The target is Cupin type-2 domain-containing protein, from bacteria.

Target sequence (residues carry no prefix): MIKHLGELRKDTIFGFRGGKGEMQMTHFLEVEKDEFNGKGRLFAKNVLKPGTSIGLHEHVGDSETYVILSGEGLVNDNGNQKLVKPGDVIITRNGEKHSIENTGTFDLEILALILFD

Starting antibody Fv (heavy chain H:, light chain L:, each numbered sequentially): VH: EVQLVQSGAEVKKPGSSVKVSCKASGGIFRIYDFSWVRQAPGQGLEWMGVIYIRRGTTNYAQKFQGRVTITADESTSTAYMELSSLRSEDTAVYYCARGSYSVTAEGLLAYWGQGTLVTVSS VL: NFMLTQPHSVSESPGKTVTISCTRSSGSFYGNEFQWYQQRPGSAPTTVIYDNNRRPSGVPDRFSGSIDSSSNSASLTISGLKTEDEADYYCQSYDDSLRLLVFGGGTKLTVL

The predicted pose of the binder on its target:
Amino acid sequence: MIKHLGELRKDTIFGFRGGKGEMQMTHFLEVEKDEFNGKGRLFAKNVLKPGTSIGLHEHVGDSETYVILSGEGLVNDNGNQKLVKPGDVIITRNGEKHSIENTGTFDLEILALILFD
Amino acid sequence: EVQLVQSGAEVKKPGSSVKVSCKASGGIFRIYDFSWVRQAPGQGLEWMGVIYIRRGTTNYAQKFQGRVTITADESTSTAYMELSSLRSEDTAVYYCARGSYSVTAEGLLAYWGQGTLVTVSS
Amino acid sequence: NFMLTQPHSVSESPGKTVTISCTRSSGSFYGNEFQWYQQRPGSAPTTVIYDNNRRPSGVPDRFSGSIDSSSNSASLTISGLKTEDEADYYCQSYDDSLRLLVFGGGTKLTVL
Repeated sequence: MIKHLGELRKDTIFGFRGGKGEMQMTHFLEVEKDEFNGKGRLFAKNVLKPGTSIGLHEHVGDSETYVILSGEGLVNDNGNQKLVKPGDVIITRNGEKHSIENTGTFDLEILALILFD
Repeated sequence: EVQLVQSGAEVKKPGSSVKVSCKASGGIFRIYDFSWVRQAPGQGLEWMGVIYIRRGTTNYAQKFQGRVTITADESTSTAYMELSSLRSEDTAVYYCARGSYSVTAEGLLAYWGQGTLVTVSS
Repeated sequence: NFMLTQPHSVSESPGKTVTISCTRSSGSFYGNEFQWYQQRPGSAPTTVIYDNNRRPSGVPDRFSGSIDSSSNSASLTISGLKTEDEADYYCQSYDDSLRLLVFGGGTKLTVL
């Protein structure tokens, strides 16, 4: 199966996980269509405008990986504040918390993958 | 197509237990959360608890701690709710409901069973 | 832990617009999405709004949802009221810290 870019589900989300501002989510796989074969619940590209954020949240029974594609951000990595840049990979495991804010002047683009334990 | 089919109505005496079943079809059973919600006559919806099938873990509303047990059988795609030490105040329609697991629909009870009336009378 | 407060009842004439409020008692409004369910007598609830303002397939666009973070509240708005809209409406949210679902007390909508 091939999904072309124009066919991908897109959502505009305000205040994702209690964050600031608006985020664009482009879904590569949809859990509602059983496209993860029971292995996960998110594979998407998130685009955050400058000053927007994904709020602090905990993963329970799953893990989330961010891959930074472009822009700059400040990650709260389970209590540790760290700047991230393109190519960085952030892994949050079961029982851990994370957030990310676009602290730069350009769009922050992130690949996000949530896999079940 | 997603369907949740519940077991039939029951009449129970005070002090006994009831076990309501919820057979799910459509989708992969083990990846979803199943909640139980009750509604007493003329009253609102009251969430009782949830089972995370994949992990075999549960979380219960404080009001029902110690009286409710939520289980599942993956081989039959069936969730169960058992409520013990029944009282007349437990007379209600009991619903099962399936969560979404979508990051854009967290906490949504996306699909509901038809409901099971449990009457507790002496 | 938080509570969701709804008016007990609202009424309005066919063709008019009604708004049903849902106020959260405490905690952060962000990160806990609001859902709205419609329940007709003798039937299971059905979703009319999820994720604050999204409509499931088959729900008319005269149903809309909104949030107001400054007042820690959500609203369901029904425009062009029809007699078939007469039902009980429940808001629901999720307590992320405790992994608990919370329902509002419900609002009876009468269409006169």

Every structure and outcome here is a computed prediction, and none has been measured.

## Candidate 1: position L:31

Problem: The starting design is the current lead. After G to E at position L:31, in CDR-L1, how does predicted binding compare?

Solution: It is predicted to bind worse, so the lead stands. L:G31 only grazes the target's G15, and the mutant cannot be placed reliably. Glutamate may be too large or too charged for this spot, but the contacts do not say which.

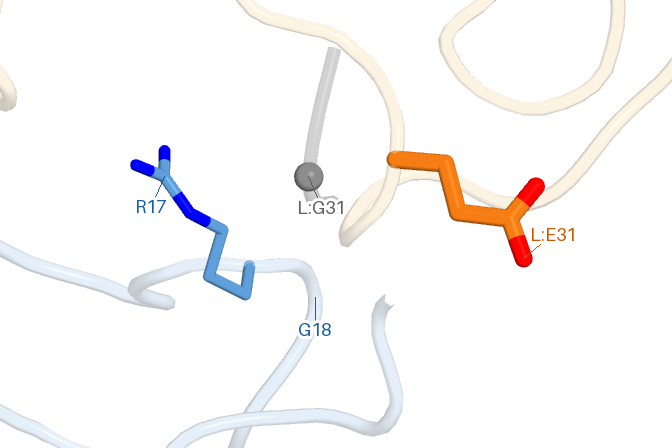
G to E at position L:31, laid onto the lead's pose, with the old residue gray, the new side chain orange and target R17 and G18 blue. In every panel, a dashed line is a polar contact in that particular model; some don't hold up in repeat predictions, and the text doesn't count them.

## Candidate 2: position H:106

Problem: Does E to Q at position H:106, in CDR-H3, do anything to predicted binding at all?

Solution: Yes, it greatly weakens predicted binding and is dropped. H:E106 forms salt bridges with R17 and R41, while the mutant's pose is uncertain. Glutamine has nearly the same shape without the charge, so these target arginines probably need a negative partner.

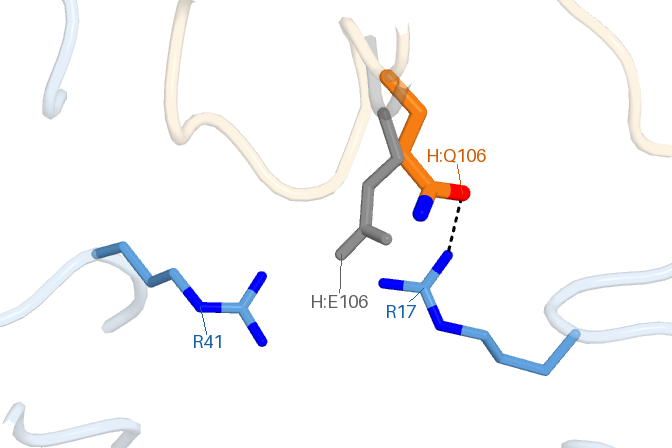
E to Q at position H:106, with target R17 and R41.

## Candidate 3: position H:54

Problem: Imagine the current lead with only R to W at position H:54, in CDR-H2. How would its modelled affinity compare?

Solution: Modelled affinity is far lower, and arginine stays. H:R54 rests against F116. An aromatic ring might seem a natural partner for phenylalanine, but the mutant has no dependable pose, so contacts cannot explain the loss.

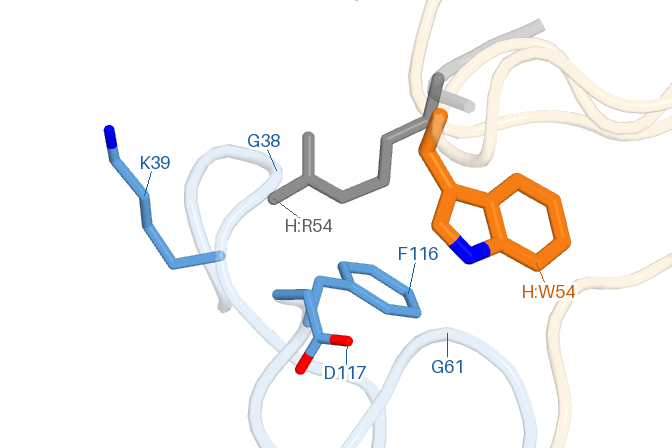
R to W at position H:54, laid onto the lead's pose near target G61, F116 and D117.

## Candidate 4: position H:101

Problem: Following Y to D at position H:101, in CDR-H3, how does the candidate compare with the current lead?

Solution: It is expected to bind worse and is set aside. H:Y101 lies against F116, and no clear arrangement emerges with aspartate. A short, charged side chain is presumably a poor cover for that nonpolar ring.

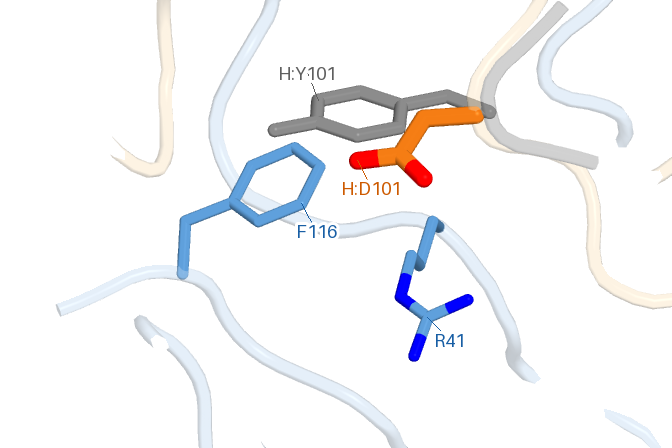
Y to D at position H:101, with target R41 and F116.

## Candidate 5: across the heavy-chain loops

Problem: Do I to L at position H:31, R to F at position H:54 and S to T at position H:102 together change predicted binding?

Solution: Yes, predicted binding weakens sharply, and none is kept. In the lead, H:I31 of CDR-H1 touches G38 and F116, H:R54 also meets F116, and H:S102 hydrogen-bonds to E32. The mutant's placement is unreliable, and no single mutation can be blamed, although a ring at H:54 has already fared badly alone.

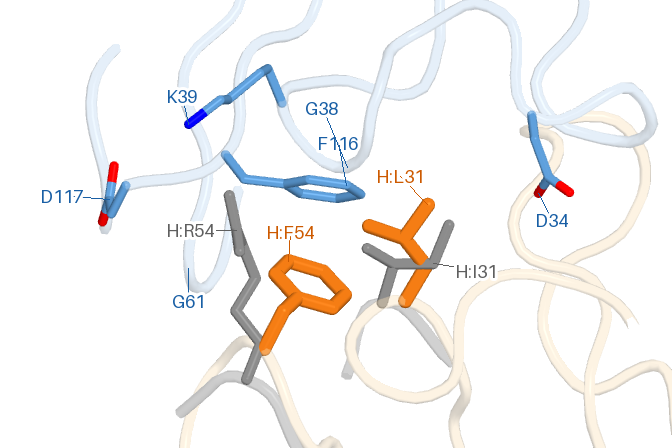
R to F at position H:54 and I to L at position H:31, laid onto the lead's pose near target G38 and F116.

## Candidate 6: CDR-H2 with CDR-L1

Problem: Suppose the lead takes R to N at position H:54, Y to F at position L:30 and G to H at position L:31. Where does computed affinity land?

Solution: Computed affinity is far lower, so the lead is unchanged. The original residues sit against F116, lie on G18 and brush G15, respectively. Their replacements yield no trustworthy pose. Losing H:R54 is a plausible cause, but the light-chain mutations may contribute.

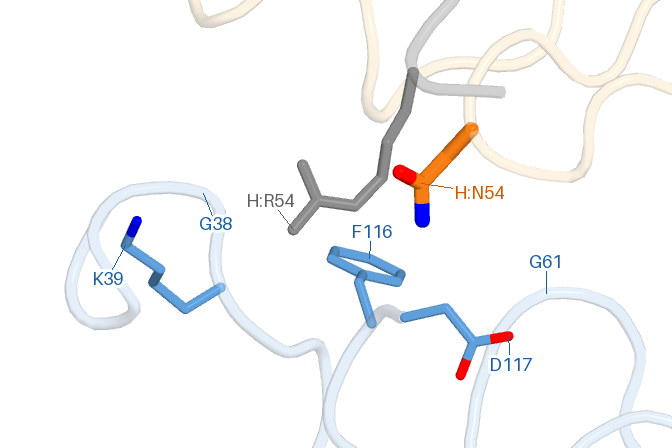
R to N at position H:54, with target G61, F116 and D117.

## Candidate 7: position H:100

Problem: After S to K at position H:100, in CDR-H3, how does predicted binding compare with the current lead's?

Solution: It is predicted to be much worse, and serine stays. H:S100 just reaches E32. Lysine could in principle pair with that acid, yet the mutant has no convincing pose. There may be too little room for a long side chain.

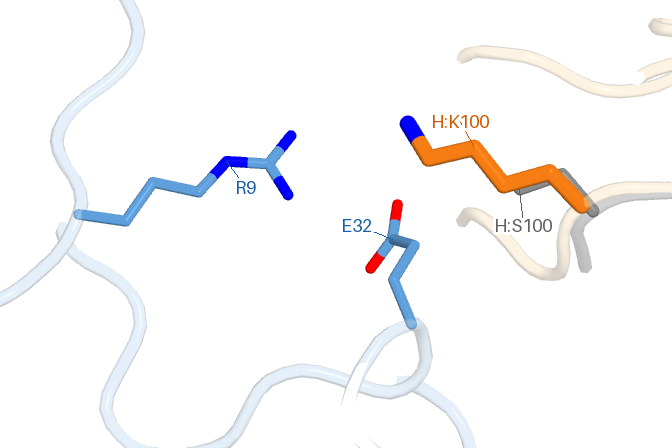
S to K at position H:100, laid onto the lead's pose near target R9 and E32.

## Candidate 8: position H:101 again

Problem: Does Y to L at position H:101 have any effect on modelled binding?

Solution: Yes, modelled binding is far stronger, and this candidate becomes the current lead. H:L101 keeps the contact with F116 and adds V31, although H:Y32 loses its hydrogen bond to D34. Given the aspartate result, the site seems to favor a nonpolar side chain, with branched leucine fitting better than tyrosine's broad, hydroxyl-tipped ring.

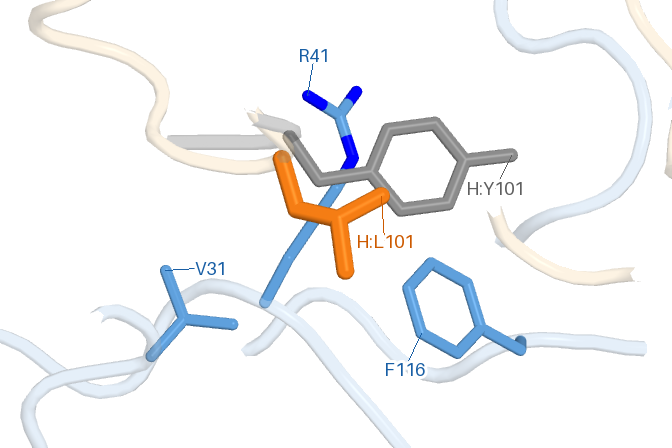
Y to L at position H:101, with target V31, R41 and F116.

## Candidate 9: position H:54 again

Problem: Picture this new lead altered only by R to W at position H:54. How would its predicted affinity compare?

Solution: Predicted affinity is again far lower, and the mutation is rejected. In this lead, H:R54 hydrogen-bonds to the backbone of V60 and G61, forms a salt bridge with D62, and leans on G61 and F116. Tryptophan preserves the packing but none of those polar links, which suggests that arginine's charged, hydrogen-bonding tip is what matters.

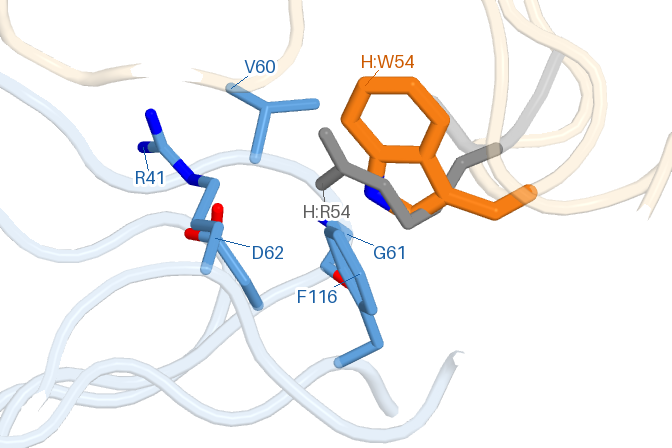
R to W at position H:54, with target V60, G61, D62 and F116.

## Candidate 10: position L:31 again

Problem: Following G to A at position L:31, how does the binder fare against the current lead?

Solution: It is predicted to bind comparably, and glycine is retained. Both residues merely skim G15 and G18. Elsewhere, H:R55 trades V60 for N94 and a salt bridge with D117, H:T57 picks up V60, and L:R54 stops packing against D11, with no evident net effect. The position appears to accept a methyl group more readily than a glutamate.

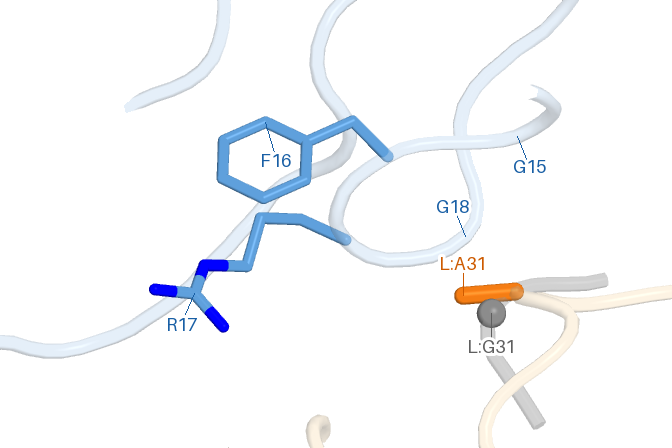
G to A at position L:31, with target G15, F16, R17 and G18.

## Candidate 11: position H:55

Problem: Does R to L at position H:55, in CDR-H2, shift computed binding at all?

Solution: Yes, it strengthens computed binding, making this the current lead. Both side chains rest on V60, while H:I28 gains contact with N37 and H:T104 with I13. Leucine probably suits the nonpolar valine without bringing a charge alongside it, though the distant gains may also help.

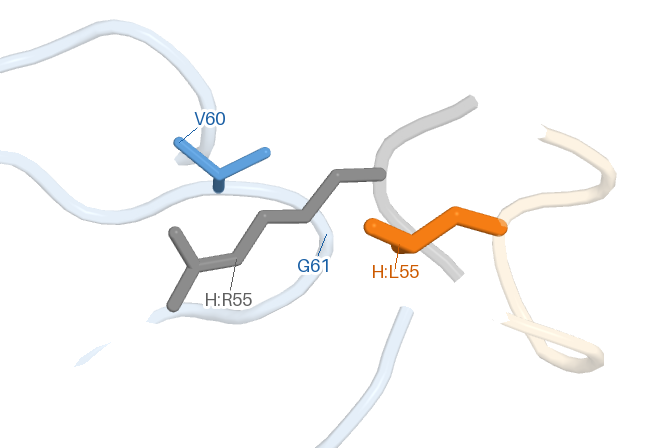
R to L at position H:55, with target V60 and G61.

## Candidate 12: positions H:32, H:103 and L:30

Problem: Imagine the lead with Y to A at position H:32, V to W at position H:103 and Y to H at position L:30. What affinity would you expect?

Solution: Expected affinity is far lower, and all three are discarded. H:V103 nestles against F16, M25 and L42. Tryptophan loses M25 but also reaches R17, R41, H57, H59 and I114, with a backbone hydrogen bond to R17. H:A32 gives up faint contacts with V31, E32 and D34, and L:H30 bonds to the backbone of G18 where tyrosine bonded to that of G19.

Among other shifts, H:L101 leaves F116. The bulky tryptophan may displace CDR-H3, but its effect is not isolated. Touching more of the target does not guarantee a better prediction.

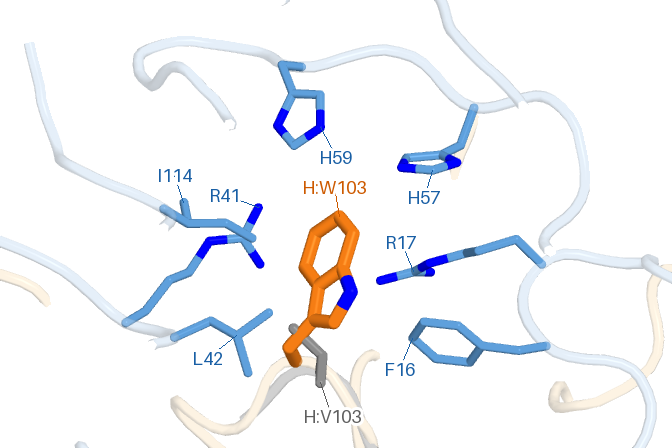
V to W at position H:103, with target F16, R17, R41, L42, H57, H59 and I114.

## Candidate 13: positions H:102, L:33 and L:53

Problem: After S to D at position H:102, E to P at position L:33 and N to Y at position L:53, how does the candidate compare with the current lead?

Solution: It is predicted to bind better, and all three mutations enter the lead. H:S102 only brushes R9, V31 and E32, whereas H:D102 forms a salt bridge with R9. In CDR-L2, L:N53 has no lasting contact, but L:Y53 lies against F14 and hydrogen-bonds to its backbone. Neither residue at L:33 steadily engages the target.

Meanwhile H:Y32 settles on E32, H:L101 reaches R41 and the H:V103 backbone bonds to R17, while H:T104 leaves I13. Charge pairing and covering F14 are both plausible benefits, but the credit cannot be divided.

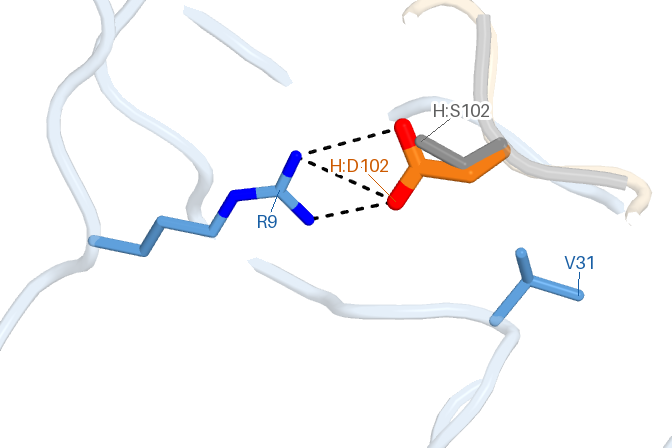
S to D at position H:102, with target R9 and V31.

## Candidate 14: position H:32

Problem: Does Y to N at position H:32, in CDR-H1, do anything to predicted binding?

Solution: Not really. The prediction is neutral, and the lead keeps tyrosine. H:Y32 rests on E32, while asparagine makes no persistent contact, so that packing seems to contribute little.

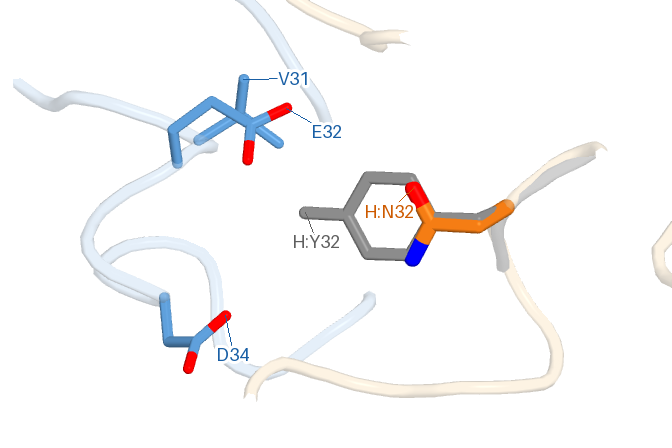
Y to N at position H:32, with target V31, E32 and D34.

## Candidate 15: position L:30

Problem: Consider a binder that differs from the current lead only by Y to R at position L:30. How would its modelled affinity compare?

Solution: Modelled affinity is roughly unchanged, and the lead stands. Both residues lie against G18. Arginine's long hydrocarbon stem can apparently cover this glycine about as well as a ring does.

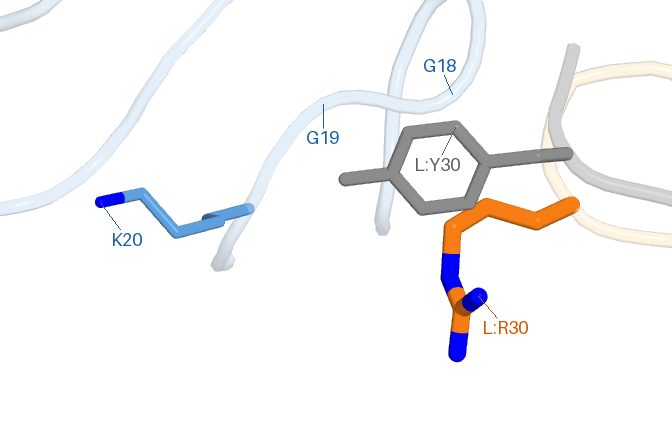
Y to R at position L:30, with target G18, G19 and K20.

## Candidate 16: position L:53

Problem: Following Y to M at position L:53, how does predicted binding compare with the current lead's?

Solution: The two are predicted to bind comparably, and tyrosine remains. Methionine keeps the packing against F14 but loses the hydrogen bond to its backbone, while H:T104 regains I13. That hydrogen bond looks dispensable, or its loss is offset by the added packing.

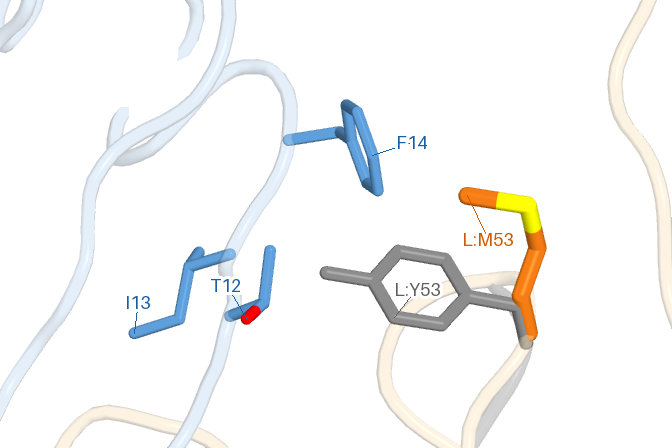
Y to M at position L:53, with target T12, I13 and F14.

## What this target wants

The best design overall is candidate 13, predicted to bind far better than the start. It carries Y to L at position H:101, R to L at position H:55, S to D at position H:102, E to P at position L:33 and N to Y at position L:53, and its interface is modelled with confidence.

Final sequence: VH: EVQLVQSGAEVKKPGSSVKVSCKASGGIFRIYDFSWVRQAPGQGLEWMGVIYIRLGTTNYAQKFQGRVTITADESTSTAYMELSSLRSEDTAVYYCARGSLDVTAEGLLAYWGQGTLVTVSS VL: NFMLTQPHSVSESPGKTVTISCTRSSGSFYGNPFQWYQQRPGSAPTTVIYDNYRRPSGVPDRFSGSIDSSSNSASLTISGLKTEDEADYYCQSYDDSLRLLVFGGGTKLTVL

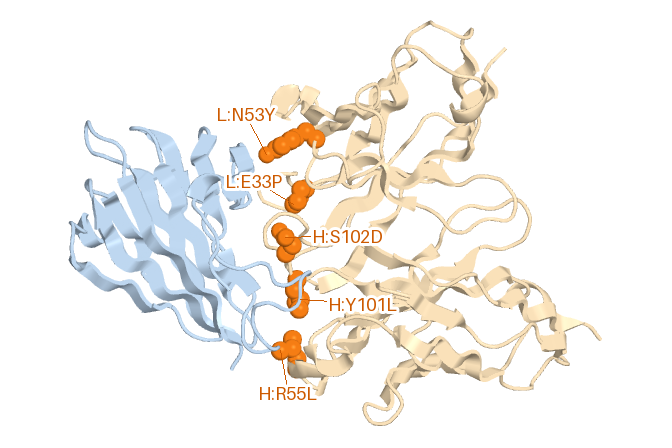
The whole final complex, with the target pale blue, the binder pale orange and the side chains that differ from the start as orange spheres.

The predictions favor a CDR-H3 that offers acids to the target's arginines and aliphatic side chains to its nonpolar patches. The firmest evidence supports H:E106 opposite R17 and R41, and H:L101 against V31 and F116. H:D102 beside R9 and H:V103 on F16, M25 and L42 fit the same picture, though those positions change only in combinations. In CDR-H2, the predictions favor arginine at H:54, spanning F116 and the G61 backbone, and leucine at H:55 against V60.

There is more freedom elsewhere: tyrosine or methionine at L:53 over F14, tyrosine or arginine at L:30, tyrosine or asparagine at H:32, and glycine or alanine at L:31. The predictions disfavor neutralizing H:E106, replacing H:R54, placing an acid at H:101 or L:31, and putting lysine at H:100. Less certainly, they also warn against a bulky ring at H:103.